The target is the lentiviral protein Rev: MPLGPEERRLLRLIAFLYRSNPYPSVEGTARQRRRARRRWKNRQKQIYALAERIWGTRQEDQLVQAIDQLVLDTQHLVTQQLPDPPSQA

The starting antibody Fv, numbered sequentially along each chain, is: VH: EVQLVESGGGLVQPGGSLRLSCAASGFDFEFSMMHWVRQATGKGLEWVSGILPKFLKLYPDSVKGRFTISRENAKNSLYLQMNSLRAGDTAVYYCARGDIRNPDLLFDMDVWGQGTTVTVSS VL: DIQMTQSPSTLSASVGDRVTITCRASQSIGDNLAWYQQKPGKAPKLLIYKANRLQSGVPSRFSGSGSGTEFTLTISSLQPDDFATYYCKQNILPWTFGQGTKVEIK

Modelled complex:
């Protein structure tokens, strides 16, 4: 399957989220730099988890939409071919 | 030192399969975007796959459905499973890293391996 | 897919020359362009990203310019280490490279 608009949108979102978590400067003591990098990594893991949830939700929405269309198609076909109701008795 | 080392190249018949590996060292592999790029002899560069740290795998149409990128972050390893190989897949395959610390570099490749050669021939 | 066309395909130059390589995109890509250098038998090396930003460790004689559909890599004073093939790459999925420009000595 070719690359689609959803992959491009997700990558734009990921790039935006990454800009919100700038990598810490090289200034400060070695201890200060290690703490800053640890905080950065923890936030990056949160960004990864958020992006994964958004991607998974869209795939579930696409599946639900496909099931709904199948149900509608089936109902349409049954309605066109349904015989007279037996309750005329 | 930041290093990427590819392996698994070789000679394979058309229709065959091959699995490439890339061993990474000297950086936090878990926090990287990784790519495979190939180059046929005397030809230009072609991007053939990319993978975010965890879930999104990307392919151009030329290899989609035949190639599968994957990674094992615990082993600092990137893989490319190549199936249904054709003569046109003959190339040197490079493993490359995208540095996510600078968002302006996110989709560029700042570290490359030396490549592994894949030859698809009868 | 966005096609990237480089010119010239081959360029002969002497040490000290100013060298200019052009890359054209089939549609606007903003500043989403990078330049790579490749020497024979070696992997490519990133030189310029976001059209005009110099990658760390790259000599300042390299510079990039352009936006939209036309981009230029300039080497202000060619050095012996600069004889190589140069590729542009655009960053709108799927990523595509130009066909390359070989810079030769003479």
């Amino acid at each position: 399957m070719p690359l689609g608009p959803e992959e491009r949108r997700l990558l734009r979102l990921i790039a935006f989220l990454y800009r919100s978590n700038p990598y810490p400067s090289v200034e400060g003591t070695a201890r200060q730099r290690r703490r800053a990098r640890r905080r950065w990594k923890n936030r990056q893991k949160q960004i990864y988890a958020l992006a994964e949830r958004i991607w998974g939700t869209r795939q579930e929405d696409q599946l639900v939409q496909a099931i709904d269309q199948l149900v509608l198609d089936t109902q349409h076909l049954v309605t066109q071919q349904l015989p007279d109701p037996p309750s005329q008795a | 030192e930041v290093q990427l080392v590819e392996s698994g190249g070789g000679l394979v018949q058309p229709g065959g399969s091959l699995r490439l590996s890339c061993a990474a060292s000297g950086f936090d592999f878990e926090f990287s975007m990784m790519h495979w790029v190939r180059q046929a002899t005397g030809k230009g560069l072609e991007w053939v796959s990319g993978i975010l740290p965890k879930f999104l795998k990307l392919y151009p149409d030329s290899v989609k459905g035949r190639f599968t990128i994957s990674r094992e972050n615990a082993k600092n390893s990137l893989y490319l499973q190549m199936n249904s190989l054709r003569a046109g897949d003959t190339a040197v395959y490079y493993c490359a890293r995208g540095d996510i610390r600078n968002p302006d570099l996110l989709f560029d490749m700042d570290v490359w391996g030396q490549g592994t050669t894949v030859t698809v021939s009868s | 897919d966005i096609q990237m066309t480089q010119s010239p395909s081959t360029l002969s130059a002497s040490v000290g020359d100013r060298v200019t390589i052009t890359c054209r995109a089939s549609q606007s890509i903003g500043d989403n362009l990078a330049w790579y250098q490749q020497k024979p038998g070696k992997a490519p090396k990133l030189l310029i990203y976001k059209a005009n930003r110099l990658q760390s460790g790259v000599p300042s004689r390299f510079s990039g310019s352009g936006s939209g559909t036309e981009f230029t890599l300039t080497i202000s004073s060619l050095q012996p280490d600069d004889f190589a093939t140069y590729y542009c790459k655009q960053n709108i999925l799927p990523w595509t490279f130009g066909q390359g420009t070989k810079v030769e000595i003479k």

All structures and outcomes here are computed, with the effect of each mutation inferred from a predicted interface rather than measured.

Step 1, VH E30→W + VH F31→Q + VL P94→Y, is predicted to be very harmful. In the starting design, VH F31 in CDR-H1 lies against Rev W40, K41, Q44, K45 and Y48, VH E30 only grazes that helix, and VL P94 in CDR-L3 rests on Rev L3. The variant cannot be placed reliably. Losing the broad aromatic contact is a plausible cause, though the added bulk at the other sites could also matter.

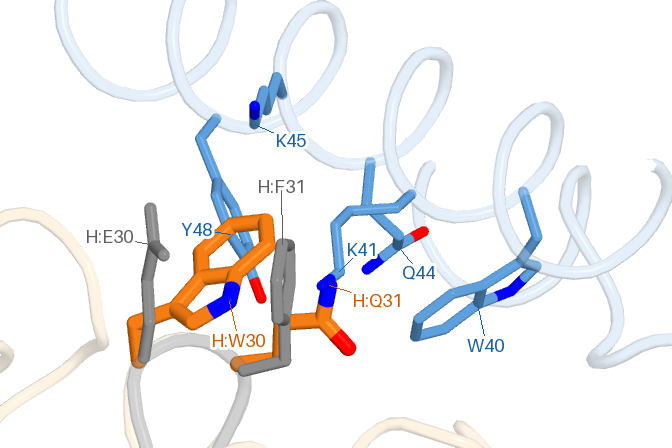
VH F31→Q and VH E30→W are shown by Rev W40, K41, Q44, K45 and Y48, with old side chains gray, new ones orange and target residues blue. Throughout, dashed lines are the polar contacts of just the one model drawn; the text goes by what most predictions agree on, which may be fewer bonds.

With step 2, VH P53→F + VL L93→N, the modelled interaction gets stronger. The CDR-H2 proline touched only Rev Y48, whereas phenylalanine also reaches I14, Y18 and A51, spanning two helices. VL N93 gives up the leucine's nonpolar contacts with Rev L3 and L11, but hydrogen-bonds to R8 and the L3 backbone. Backbone hydrogen bonds also appear from VH F31 to Rev Y18 and from VH K54 to Rev Y48. Either mutation could account for the gain, and both enter the baseline.

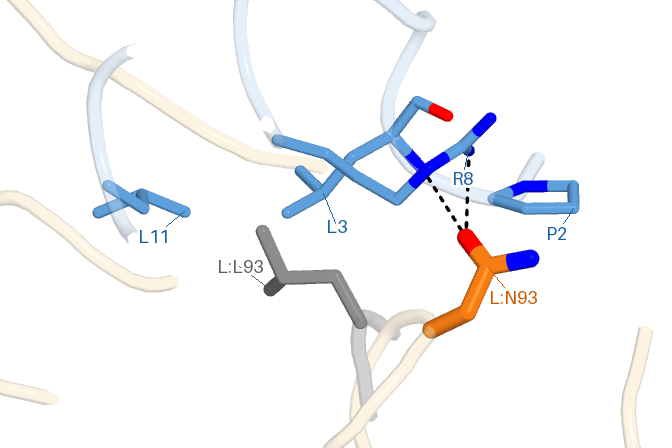
VL L93→N is shown with Rev P2, L3, R8 and L11.

Step 3, VH E30→G, is expected to reduce affinity sharply. Both residues merely brush Rev Y48, so their direct contacts do not explain the result. Next door, VH F31 loses its hydrogen bond to Rev Y18 and its contact with K41, suggesting that glycine may loosen CDR-H1. The baseline keeps the glutamate.

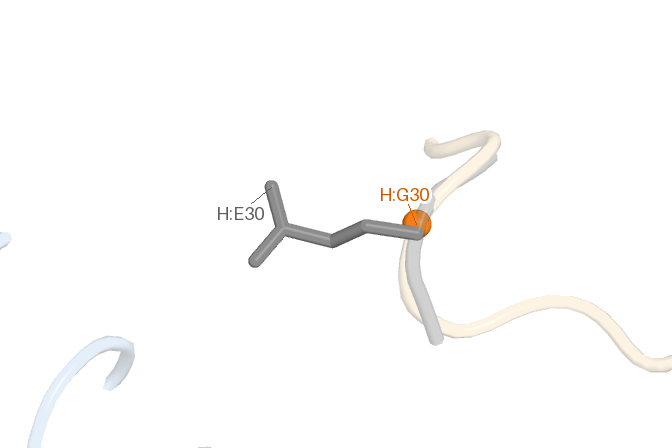
VH E30→G is shown with the old binder laid onto the new pose and no Rev residue near enough to draw.

Step 4, VH F53→V + VH K54→L + VH Y59→F, is computed to be unfavorable. Valine keeps Rev Y48 but falls short of I14, Y18 and A51. VH L54 lacks the lysine's backbone hydrogen bond to Rev Y48, and VH position 59 stays at the fringe, near Rev M1. The smaller nonpolar surface at VH 53 is a likely contributor, though it is not tested alone.

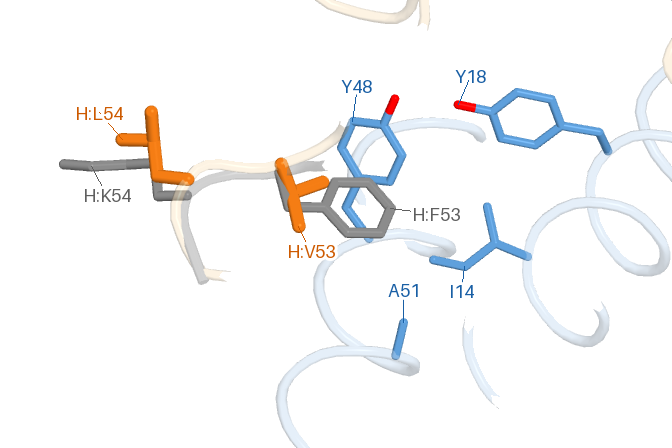
VH F53→V and VH K54→L are shown with Rev I14, Y18, Y48 and A51.

In step 5, VH F53→I + VH F55→W + VL N93→L, the modelled interaction gets weaker. Isoleucine, like valine, reaches only Rev Y48, so hydrophobicity without the ring's reach seems insufficient. VH W55 keeps Rev A51, E52 and W55 while trading Y48 for L10. The restored VL leucine regains nonpolar contacts but forfeits the asparagine's hydrogen bonds. The baseline is unchanged.

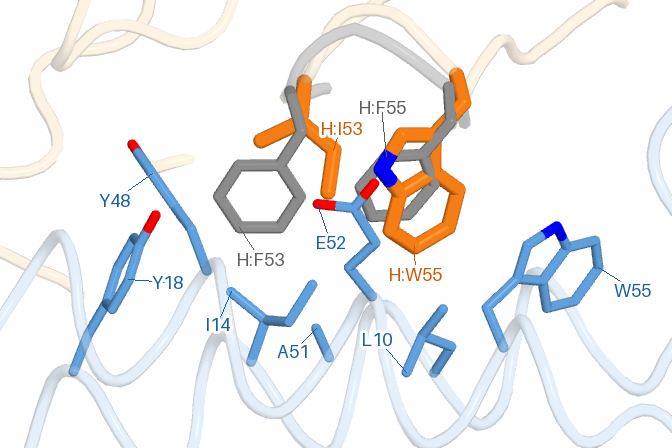
VH F55→W and VH F53→I are shown among Rev L10, I14, Y18, Y48, A51, E52 and W55.

Step 6, VH F31→K + VH P103→V + VH D104→M, is predicted to be strongly deleterious. The model finds no dependable arrangement for the complex. Lysine would put a positive charge where the phenyl ring lay along Rev K41 and K45. In CDR-H3, methionine cannot reproduce the aspartate's salt bridge to Rev R19, and valine replaces a proline that met Y18 and R19. Any of these could contribute.

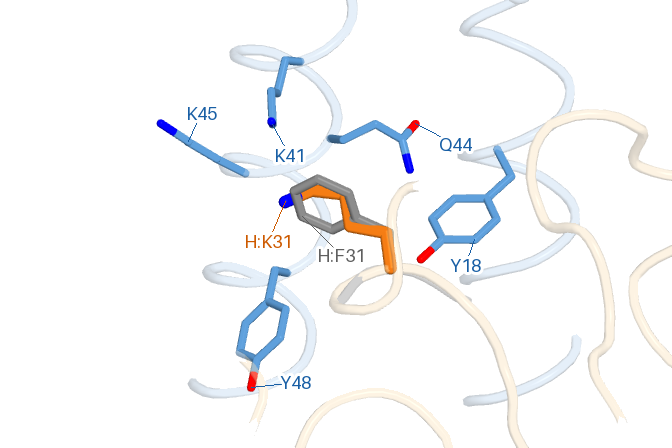
VH F31→K is shown by Rev Y18, K41, Q44, K45 and Y48, with the variant laid onto the earlier pose.

Step 7, VH L52→E + VH P103→N, is predicted to be neutral. The CDR-H2 leucine sat against Rev I14, while glutamate instead lies against Y18 and hydrogen-bonds to it. VH N103 keeps the proline's contacts with Rev Y18 and R19, although the salt bridge from VH D104 disappears. Gains and losses may cancel, and neither mutation is carried forward.

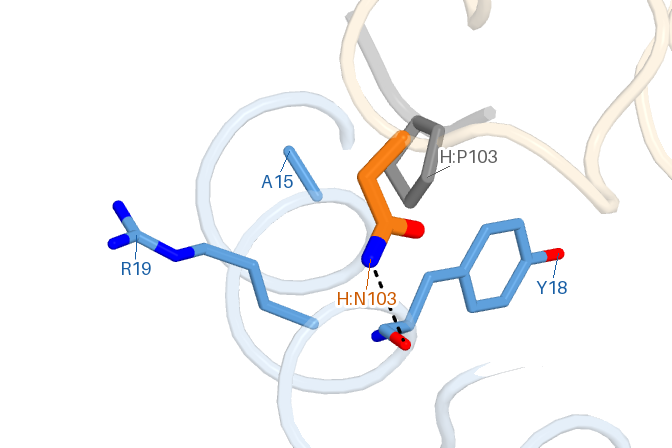
VH P103→N is shown with Rev A15, Y18 and R19.

Step 8, VH L52→N, is expected to reduce affinity. The contact with Rev I14 goes, and asparagine finds no lasting partner in its place. Since the longer glutamate could reach Rev Y18, the problem is probably an unreplaced contact more than polarity itself. The leucine stays.

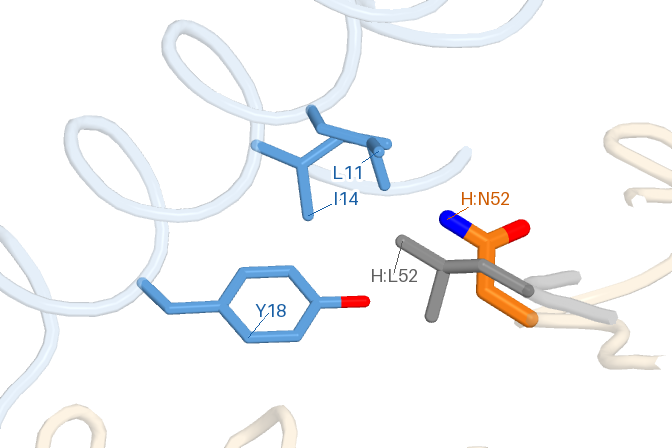
VH L52→N is shown with Rev L11, I14 and Y18.

Step 9, VH L58→S + VH R101→L, leaves the modelled interaction much weaker. In the baseline, VH L58 covers Rev L3 and L11, and VH R101 in CDR-H3 lies against Rev Y23. Serine offers little nonpolar surface, and leucine removes a long, charged side chain from beside an aromatic ring. The variant's placement is too uncertain to say which matters more.

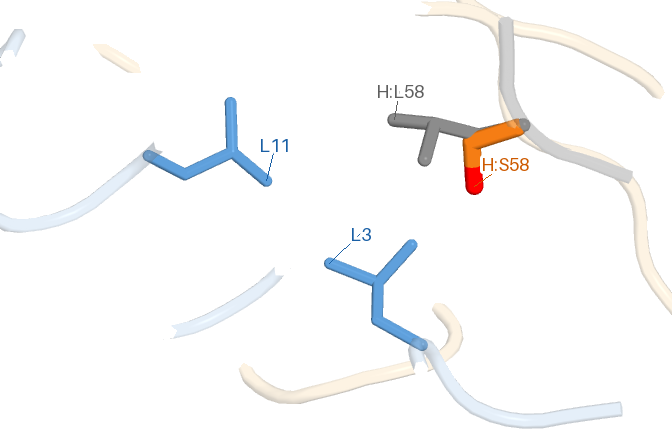
VH L58→S is shown near Rev L3 and L11, with the variant laid onto the earlier pose.

Step 10, VH F55→R + VH R101→F, is computed to be highly unfavorable. Again no trustworthy complex emerges. VH F55 had nestled among Rev Y48, A51, E52 and W55, a largely nonpolar patch that may suit arginine poorly despite the glutamate. This variant also replaces the positive side chain beside Rev Y23 with a hydrophobic one, so the cause remains open.

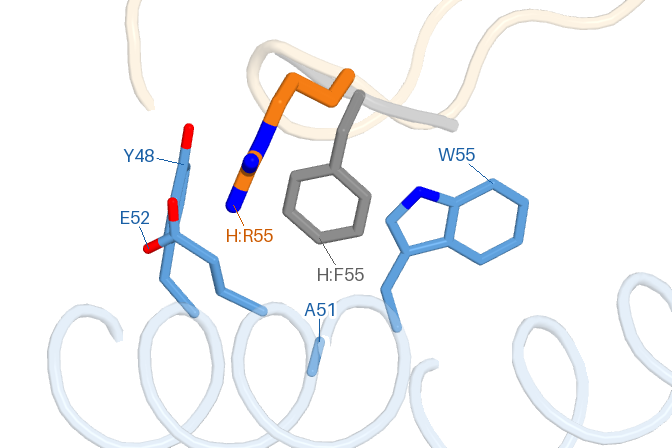
VH F55→R is shown by Rev Y48, A51, E52 and W55, with the variant laid onto the earlier pose.

Step 11, VH F53→P + VH R101→K + VL N93→D, is predicted to be harmful. Returning to proline shrinks the VH 53 contact to Rev Y48 alone. VL D93 forms a salt bridge with Rev R8, but loses the asparagine's contact with P2 and hydrogen bond to the L3 backbone. VH K101 preserves the contact with Rev Y23, making it the least obvious source of the loss. None is adopted.

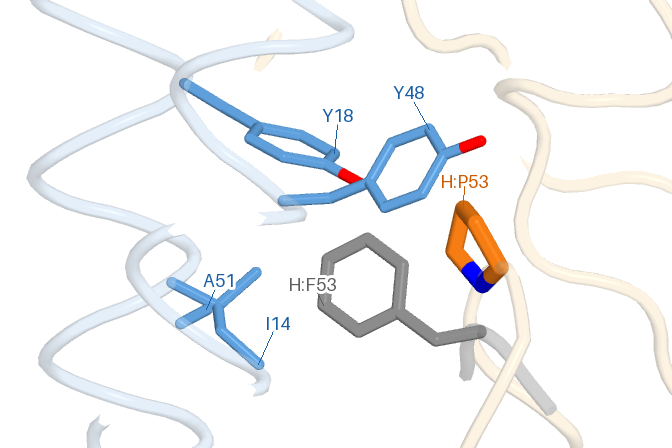
VH F53→P is shown with Rev I14, Y18, Y48 and A51.

Step 12, VH L52→V + VH Y59→Q, is predicted to be deleterious. The shorter valine loses Rev I14 and only skims L11, while VH Q59 remains as peripheral as the tyrosine. The binder shifts on the target, and VH F53 loses Rev I14 too. This fits the idea that VH 52 needs enough reach to engage the helix, though its effect is not isolated here.

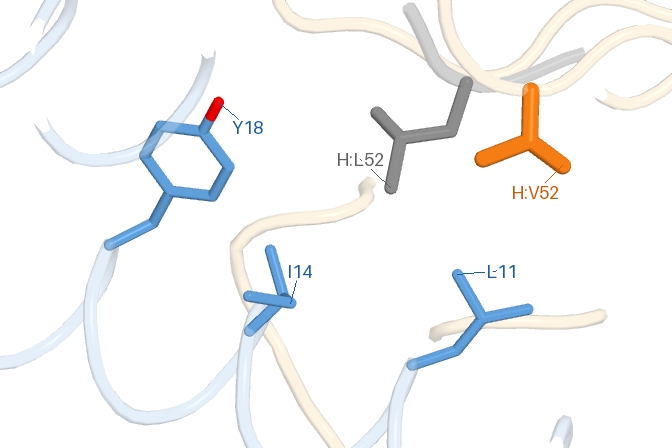
VH L52→V is shown with Rev L11, I14 and Y18.

Step 13, VH F53→Q + VH Y59→F + VH P103→L, is expected to reduce affinity greatly. Glutamine retains only Rev Y48 from the phenylalanine's footprint, and the backbone hydrogen bonds from VH F31 to Rev Y18 and VH K54 to Rev Y48 vanish. VH L103 still meets Rev Y18 and R19, and VH F59 makes no consistent contact. A polar group probably fits the site between the helices poorly, although the other mutations may add to the loss.

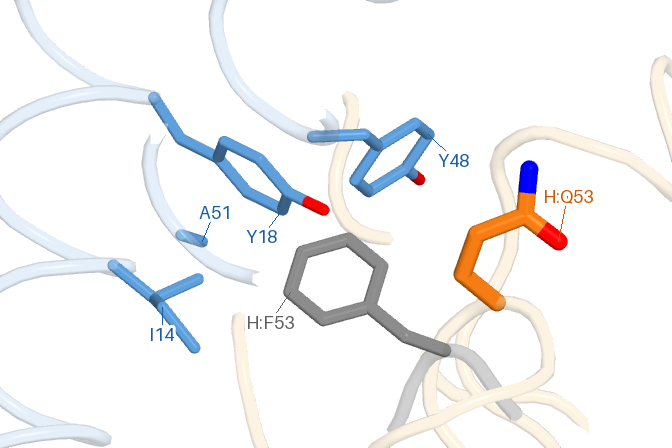
VH F53→Q is shown with Rev I14, Y18, Y48 and A51.

After step 14, VH D28→T, the modelled interaction gets far weaker. The CDR-H1 aspartate formed a salt bridge with Rev K41 and leaned on W40, and threonine does neither. The binder moves, with VH F31 losing Rev K41 and K45. This lone mutation suggests that the aspartate helps hold the loop against the basic helix, and the baseline retains it.

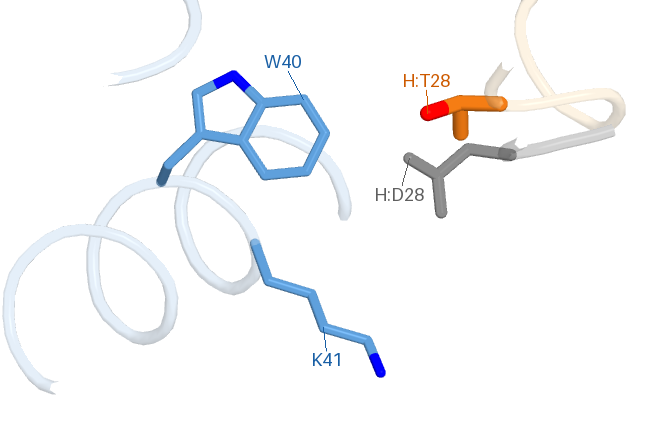
VH D28→T is shown with Rev W40 and K41.

Step 15, VH L52→M + VH F53→S + VH R101→G, is predicted to be severely harmful. The model cannot settle on a position for this variant. Serine removes the ring spanning Rev I14, Y18, Y48 and A51, and glycine removes the side chain that met Y23. Methionine is the mildest change chemically, but it cannot be judged separately.

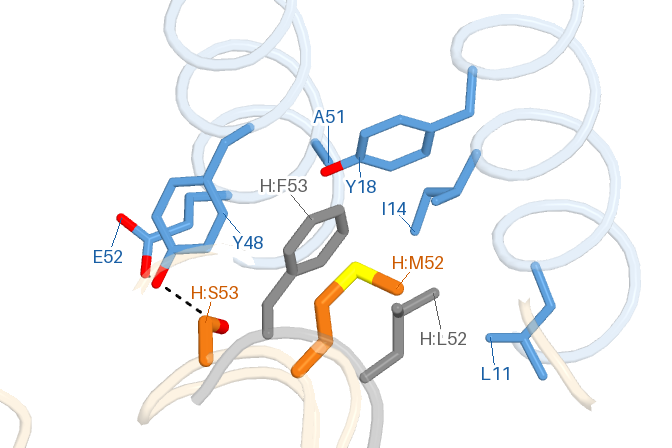
VH F53→S and VH L52→M are shown with Rev L11, I14, Y18, Y48, A51 and E52.

Step 16, VH F31→I + VH F55→V + VH L56→A, is computed to be very unfavorable. Each side chain stays nonpolar but shrinks. VH I31 touches only Rev Y18, VH V55 hardly reaches Rev W55, and VH A56 keeps Rev W55 while losing E7, L10 and L11. The binder is displaced and the salt bridge from VH D28 breaks. Together, these sites appear to need size as well as hydrophobicity.

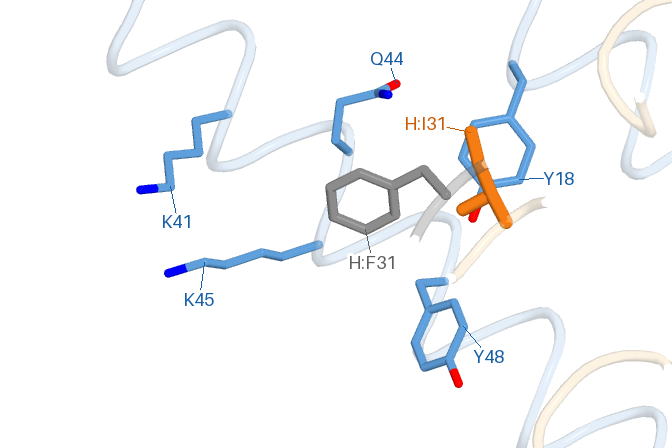
VH F31→I is shown with Rev Y18, K41, Q44, K45 and Y48.

Step 17, VH K54→S + VH I100→V + VH R101→K, is expected to enhance affinity. Serine keeps the backbone hydrogen bond to Rev Y48 and adds another through its hydroxyl. In CDR-H3, valine maintains the contacts with Rev Y18 and W40, and lysine maintains the one with Y23. The added hydrogen bond is an appealing explanation, but no variant isolates it. All three join the baseline, even though VL K50 now sits near the like-charged Rev R19.

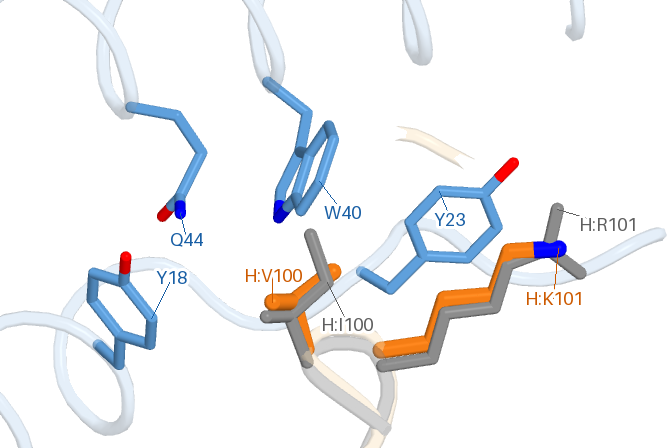
VH I100→V and VH R101→K are shown with Rev Y18, Y23, W40 and Q44.

Step 18, VL P94→G, is predicted to be beneficial. The proline has no persistent target contact in the baseline, and glycine only brushes Rev P2 and L3. Neighboring VL N93 regains its hydrogen bond to the Rev L3 backbone, and VH F55 gains contact with Rev Y48, while VH L52 and L58 lose Rev L11. A more flexible CDR-L3 may fit the target's N-terminus better. The glycine is kept.

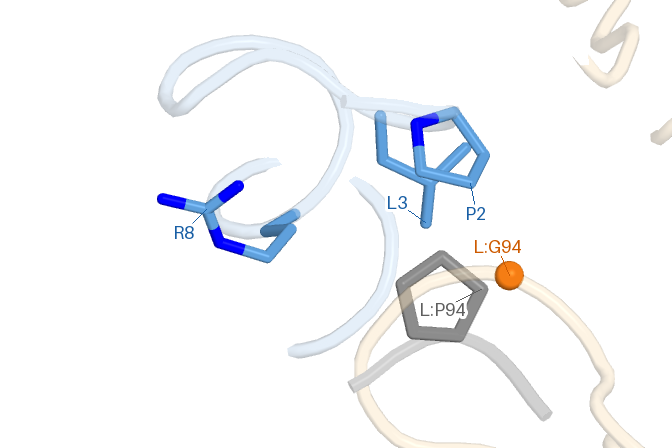
VL P94→G is shown with Rev P2, L3 and R8.

The best design overall combines steps 2, 17 and 18. Its interface is modelled with confidence, and its predicted interaction is much stronger than that of the starting design. Its sequence is: VH: EVQLVESGGGLVQPGGSLRLSCAASGFDFEFSMMHWVRQATGKGLEWVSGILFSFLKLYPDSVKGRFTISRENAKNSLYLQMNSLRAGDTAVYYCARGDVKNPDLLFDMDVWGQGTTVTVSS VL: DIQMTQSPSTLSASVGDRVTITCRASQSIGDNLAWYQQKPGKAPKLLIYKANRLQSGVPSRFSGSGSGTEFTLTISSLQPDDFATYYCKQNINGWTFGQGTKVEIK

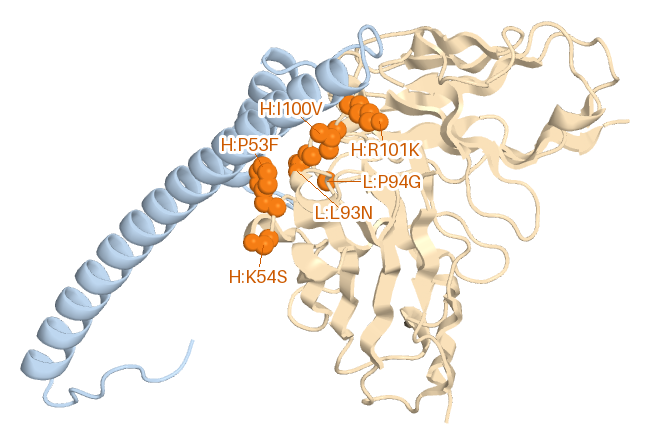
The whole final complex is shown with Rev pale blue, the binder pale orange and side chains that differ from the start as orange spheres.

The predictions favor large nonpolar side chains across Rev's two helices. Phenylalanine at VH 31 covers Rev W40 through Y48, at VH 53 it links Rev I14 and Y18 to Y48 and A51, and at VH 55 it reaches Rev W55. Leucines at VH 52, 56 and 58 fill in around Rev I14, L11 and L3, while VH V100, L106 and F107 cover Rev Y18, A15 and L11. Most of this evidence comes from combined mutations.

Around that core, the predictions favor aspartate at VH 28, near Rev W40 and K41, although its salt bridge is absent from the final model. They also favor keeping VH E30 and a long, positive side chain at VH 101 beside Rev Y23. VH D104 pairs with Rev R19, but a neutral variant lacks that bridge. Small hydrogen-bonding residues appear to suit VH 54, next to Rev Y48, and VL 93, next to Rev L3 and R8, with glycine at VL 94.

The changes to avoid, by these predictions, are shrinking the phenylalanines or making them polar, shortening VH 52 without replacing its contact, removing the VH 28 aspartate, and putting glycine at VH 30.